User: Which surface does this nanobody come to cover on the gamma subunit of the toluene-4-monooxygenase hydroxylase from Ectopseudomonas mendocina?

Target: SAFPVHAAFEKDFLVQLVVVDLNDSMDQVAEKVAYHCVNRRVAPREGVMRVRKHRSTELFPRDMTIAESGLNPTEVIDVVFEE

Starting nanobody: EVQVVESGGGLVQPGGSLRLSCAASGFGPDDPPPNVAWYRQAPGNQHERVAIIFALGGQDYPDSVKGRFTISRDNAKNTGYLQMNSLKSEDTAVYYCARIPKGNPYTPTQKYWGQGTQVTVSS

Predicted starting complex, target first:
């Protein structure tokens, strides 16, 4: 089921509305967000991408689904690279 | 201490209906209302979400139950409900209610589950 989020991708200067799915894992969410940003405003890089609520210090577990996350539609998330 | 208790399960014939309840306690009166979700698990399977209602009232259902199941909530009573109509044998499972509070930016989201309630659809 479609689930809109506003995504702030690391090093991107725009927050972009991206449609993900309630059953997407956080890894799948990160991939969908990256698809819209990488090779456009952001250069590709290697590394594990992680998802968090906007400005949170805590990362969602990679296998957690959107439905399990406590997020509501249209909320802001960050996609960041793990060291 | 947050507690979640599911009830309302039972044995029904195909085509029948059941209404499940999900009582919660231990949330503070000033806490934002959590999202409420119902999951089910049949033996040997992983949990499947069958309904979710968001804090602002939006709802979602997988195709397997859409049109047959309806989630609702009474925030004043801290109770969620799942109305299940047109039940089929494949709906047989233990049903669990999850309370998924909206966390703050500095804490992970924590789900709260009950013990489950058995629903059996059999001739």
């Amino acid at each position: 089921s479609a689930f809109p989020v506003h995504a702030a991708f690391e090093k991107d200067f725009l927050v972009q509305l991206v449609v993900v799915d309630l059953n997407d894992s956080m890894d799948q969410v990160a991939e969908k967000v990256a698809y819209h940003c990488v090779n456009r405003r952001v250069a590709p890089r290697e590394g594990v991408m992680r998802v968090r609520k906007h400005r949170s210090t805590e990362l969602f577990p990679r296998d957690m689904t959107i439905a399990e996350s406590g997020l509501n539609p249209t909320e802001v998330i960050d996609v960041v690279f793990e060291e | 201490e947050v507690q979640v208790v599911e009830s309302g399960g039972g044995l029904v014939q195909p085509g029948g209906s059941l209404r499940l309840s999900c009582a919660a306690s231990g949330f503070g009166p000033d806490d934002p209302p959590p999202n409420v979700a119902w999951y089910r698990q049949a033996p040997g399977n992983q949990h499947e979400r069958v309904a979710i209602i968001f804090a602002l009232g939006g709802q979602d259902y997988p195709d397997s139950v859409k049109g047959r199941f309806t989630i609702s909530r009474d925030n004043a009573k801290n109770t969620g409900y799942l109305q299940m109509n047109s039940l089929k044998s494949e709906d047989t499972a233990v049903y669990y209610c999850a309370r998924i509070p909206k966390g703050n930016p500095y804490t992970p989201t924590q789900k709260y589950w009950g013990q489950g309630t058995q629903v059996t659809v059999s001739s």

Expert: Mostly loops, with a helical stretch and a little strand. All structures and outcomes here are computed, and none has been checked by experiment. Numbering runs sequentially along each chain, without an antibody scheme, and residues are the binder's unless marked as the target's.

User: Were the binder to carry A55Q/K111H, how would it fare?

Expert: The start has no reliable placement, so A55 in CDR2 and K111 in CDR3 have no assignable partners. The variant likely fares just as poorly. It also lacks a clear position, and the start remains the baseline.

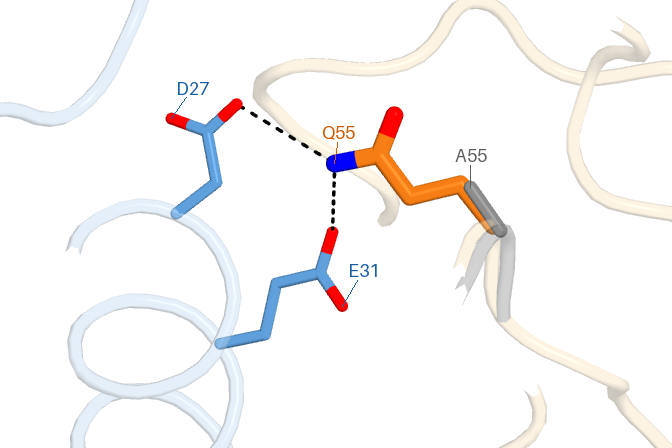
A55Q near target D27 and E31, with the old binder overlaid on the new pose, the old side chain gray, the new orange and target residues blue. Dashes in these pictures mark polar contacts in a single prediction; the text goes by what most predictions agree on, which may be fewer bonds.

User: Verdict on D60Q/G103D?

Expert: D60 in CDR2 and G103 in CDR3 likewise have no defined contacts. The prediction is neutral: placement stays unresolved, and neither replacement is kept.

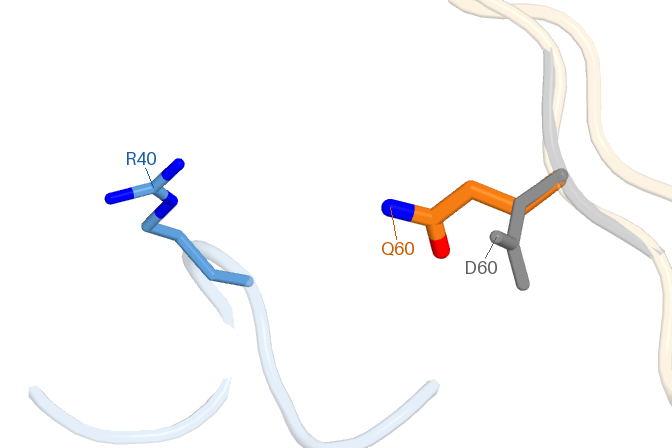
D60Q near target R40, with the old binder overlaid.

User: Does A55Q/Y106F lose or gain affinity?

Expert: Neither A55 nor CDR3's Y106 has a known partner. The predicted gain is large, making this the baseline. Q55 rests against target N72, with a backbone hydrogen bond, while F106 meets target T57. Either could help settle the binder, though A55Q was not enough alongside K111H.

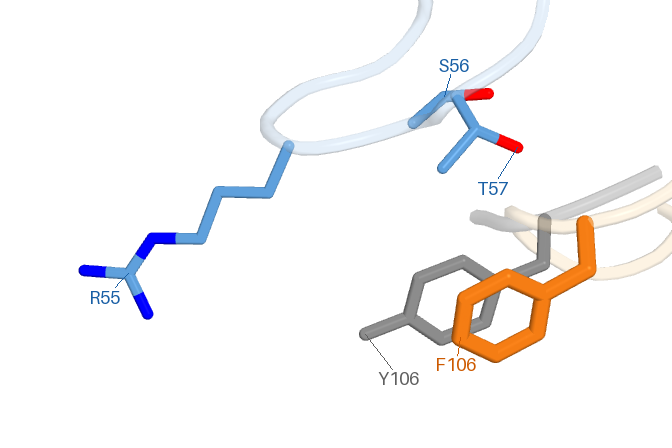
Y106F beside target R55, S56 and T57.

User: Characterise the effect of N104W/P108R.

Expert: In CDR3, N104 grazes target K53 and P108 lies against target E58. Predicted binding is about unaltered, so the baseline stands. W104 meets target E58 and R108 forms a salt bridge with target D63. However, the binder shifts and loses backbone hydrogen bonds to target K53 and S56, perhaps cancelling those gains.

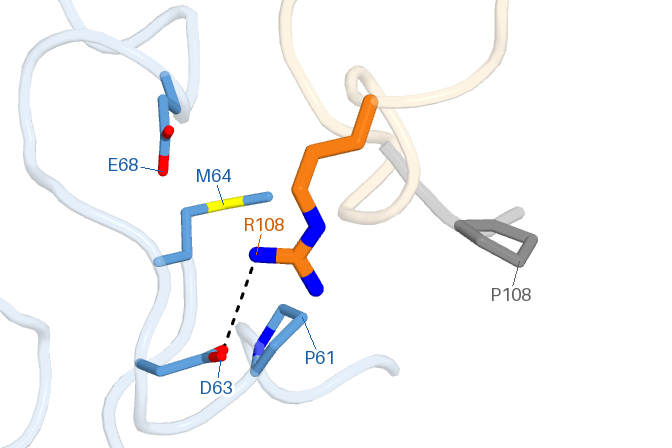
P108R near target P61, D63, M64 and E68, with the old binder overlaid.

User: What's the binding outcome of I100N/P108Q?

Expert: I100 in CDR3 sits against target E68 and G70, and P108 against target E58. A large reduction is predicted, with no dependable placement. Losing nonpolar contact or proline's rigidity could be responsible, although the proline was dispensable in N104W/P108R.

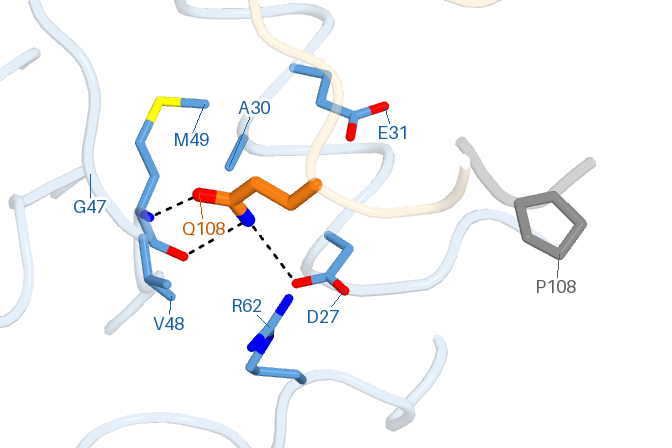
P108Q near target D27, E31, M49 and R62, with the old binder overlaid.

User: Up, down, or flat: binding after P105S/T109A?

Expert: In CDR3, P105 has backbone hydrogen bonds with target S56 and T57, while T109 contacts target M64 and S69. Up, by prediction, and both replacements join the baseline. S105 and A109 only brush the target, and F106 leaves target T57. However, K102 now lies against target K53 and E75, and G103 takes over its backbone bond to target K53. The benefit may come from the loop resettling.

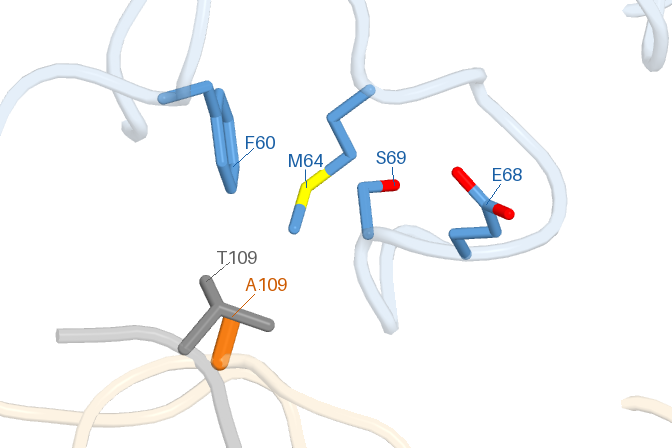
T109A beside target F60, M64, E68 and S69.

User: How would the binder fare with K102T/G103S?

Expert: K102 touches target K53 and forms a salt bridge with target E75, while G103 bonds to target K53. Likely slightly better, and both are carried forward. T102 assumes that backbone bond and contacts target G70, while S103 skims target K53. Q55 adds a hydrogen bond to target N72 and P108 reaches target F60. Together these may just outweigh the lost salt bridge.

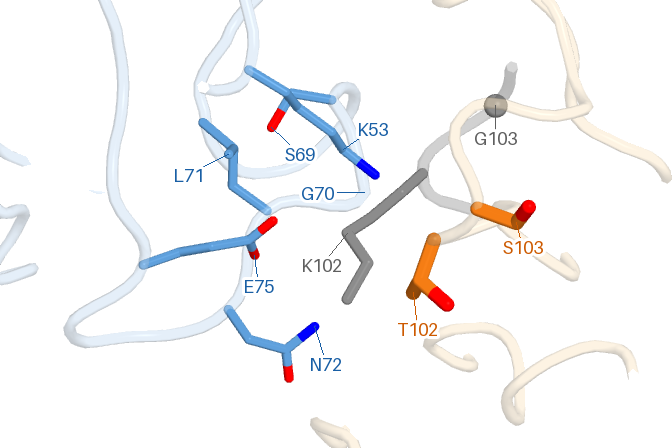
K102T/G103S with target K53, G70, N72 and E75.

User: Verdict on F54L/S103W?

Expert: F54 in CDR2 nestles among target F3, L22, N72 and P73, whereas S103 hardly reaches target K53. Strongly detrimental in the prediction, leaving no trustworthy pose. Leucine may underfill that largely nonpolar patch, or tryptophan may crowd CDR3.

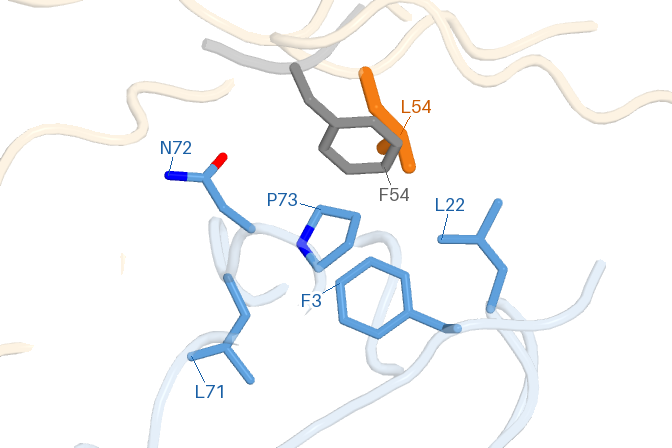
F54L among target F3, L22, L71, N72 and P73.

User: Does D60E/P101L lose or gain affinity?

Expert: D60 hydrogen-bonds to target S1 and touches target L22, while CDR3's P101 grazes target S69 and G70. Predicted affinity falls sharply, and placement becomes uncertain. Glutamate keeps the charge but may overreach the hydrogen bond, or leucine may disturb the loop.

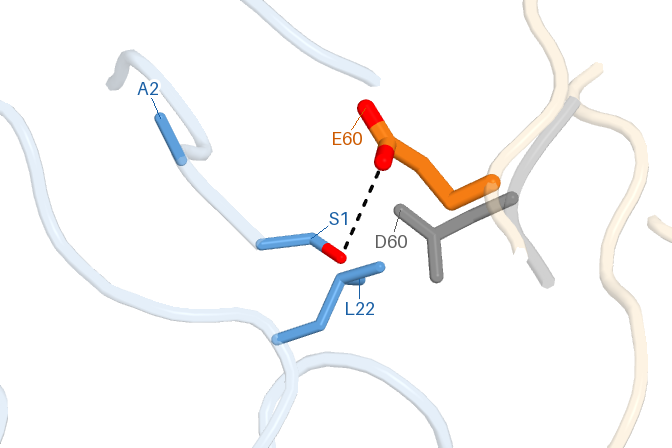
D60E beside target S1, A2 and L22.

User: Characterise the effect of N35M/N104T.

Expert: N35 in CDR1 hydrogen-bonds to target N72 and the backbone of target L71, while N104 brushes target K53 and S56. Very unfavourable: modelled binding suffers, with no settled pose. Methionine cannot reproduce the amide's bonds, a plausible cause, though N104T may contribute.

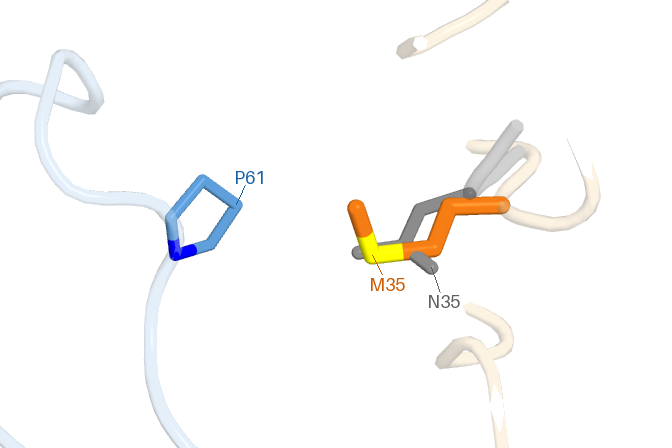
N35M near target P61, with the old binder overlaid.

User: What's the binding outcome of I100V/P101G?

Expert: I100 lightly skirts target A67 through G70, and P101 target S69 and G70. A large reduction is expected, with no credible placement. Such faint contacts don't explain it, but these residues may support CDR3's shape, which glycine could loosen.

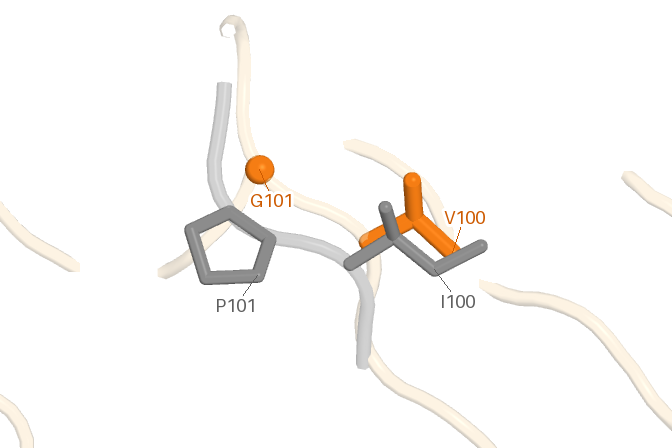
I100V/P101G with the old binder overlaid and no target residue near enough to draw.

User: Up, down, or flat after Q55S/A109S?

Expert: Q55 touches and hydrogen-bonds to target N72, while A109 skims target P61 and M64. Flat, by prediction, so the baseline holds. S55 keeps the hydrogen bonds, neighbouring L56 gains a backbone bond to target N72, and S109 stays peripheral. A smaller polar residue apparently serves at 55.

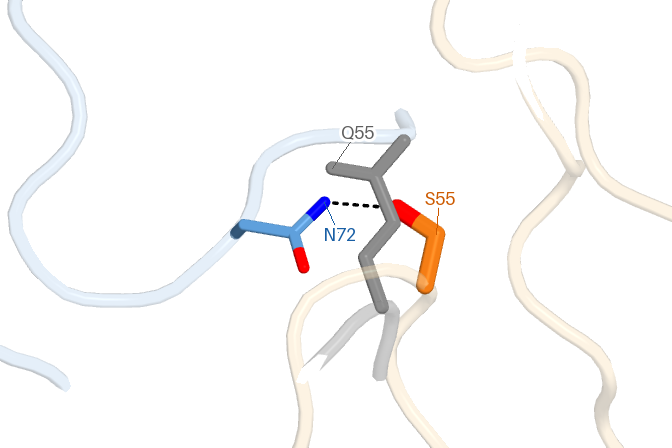
Q55S beside target N72.

User: Were the binder to carry F54Y/P108G, how would it fare?

Expert: F54 occupies the patch around target F3 and P73, and P108 rests on target E58 and F60. Likely far worse than the baseline, with no convincing pose. Tyrosine's hydroxyl may suit that patch poorly, or glycine may slacken CDR3, and this variant cannot separate the two.

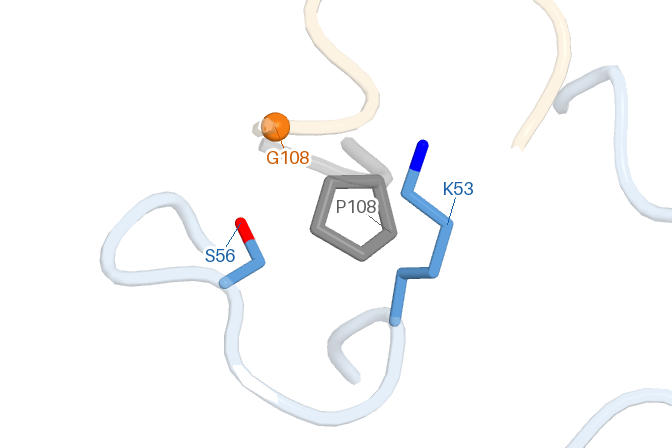
P108G near target K53 and S56, with the old binder overlaid.

User: Verdict on P101H/A109M?

Expert: P101 has glancing contact with target S69 and G70, as A109 does with target P61 and M64. Neutral in the prediction, and neither is kept. H101 remains marginal, while M109 meets target F60 and M64 and makes a backbone bond to target E58. Gains may be offset as Q55 and T102 each lose a hydrogen bond, to target N72 and K53 respectively. Proline is apparently not essential at 101.

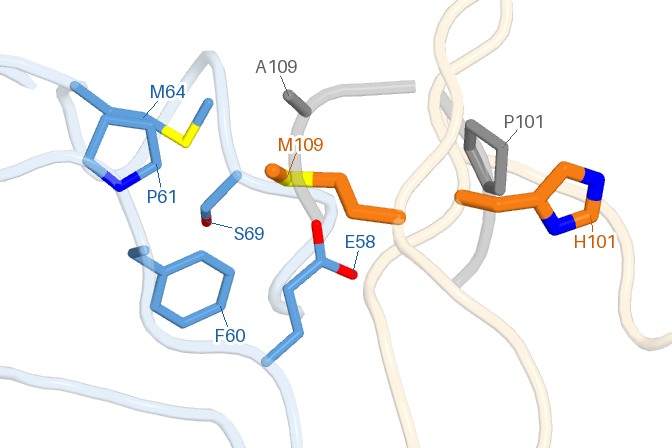
P101H/A109M with target E58, F60, P61, M64 and S69.

User: Which design comes out best, and what does this target want?

Expert: The A55Q/K102T/G103S/P105S/Y106F/T109A variant is predicted to bind far better than the start, with moderate confidence in its interface.

Sequence: EVQVVESGGGLVQPGGSLRLSCAASGFGPDDPPPNVAWYRQAPGNQHERVAIIFQLGGQDYPDSVKGRFTISRDNAKNTGYLQMNSLKSEDTAVYYCARIPTSNSFTPAQKYWGQGTQVTVSS

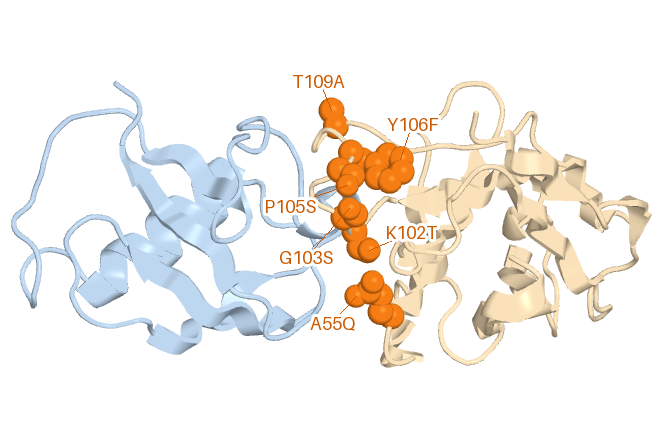
The whole complex, with the target pale blue, the binder pale orange and side chains differing from the start as orange spheres.

The predictions favor phenylalanine at 54 against target F3, L22 and P73, with hydrogen-bonding partners around it: asparagine at 35 and glutamine or serine at 55 for target N72, and aspartate at 60 for target S1. In CDR3, they favor threonine at 102 beside target K53 and G70, and proline at 108 against target E58 and F60. Completing the interface, K111 pairs its charge with target E68, framework R49 bonds to target N23, and I52 covers target A67.

They disfavor variants with leucine or tyrosine at 54, methionine at 35, glutamate at 60, asparagine or valine at 100, or glycine at 101 or 108, although each came with a second replacement, so individual blame is uncertain. Larger side chains at 104, 108 and 109 make new contacts without improving predicted binding.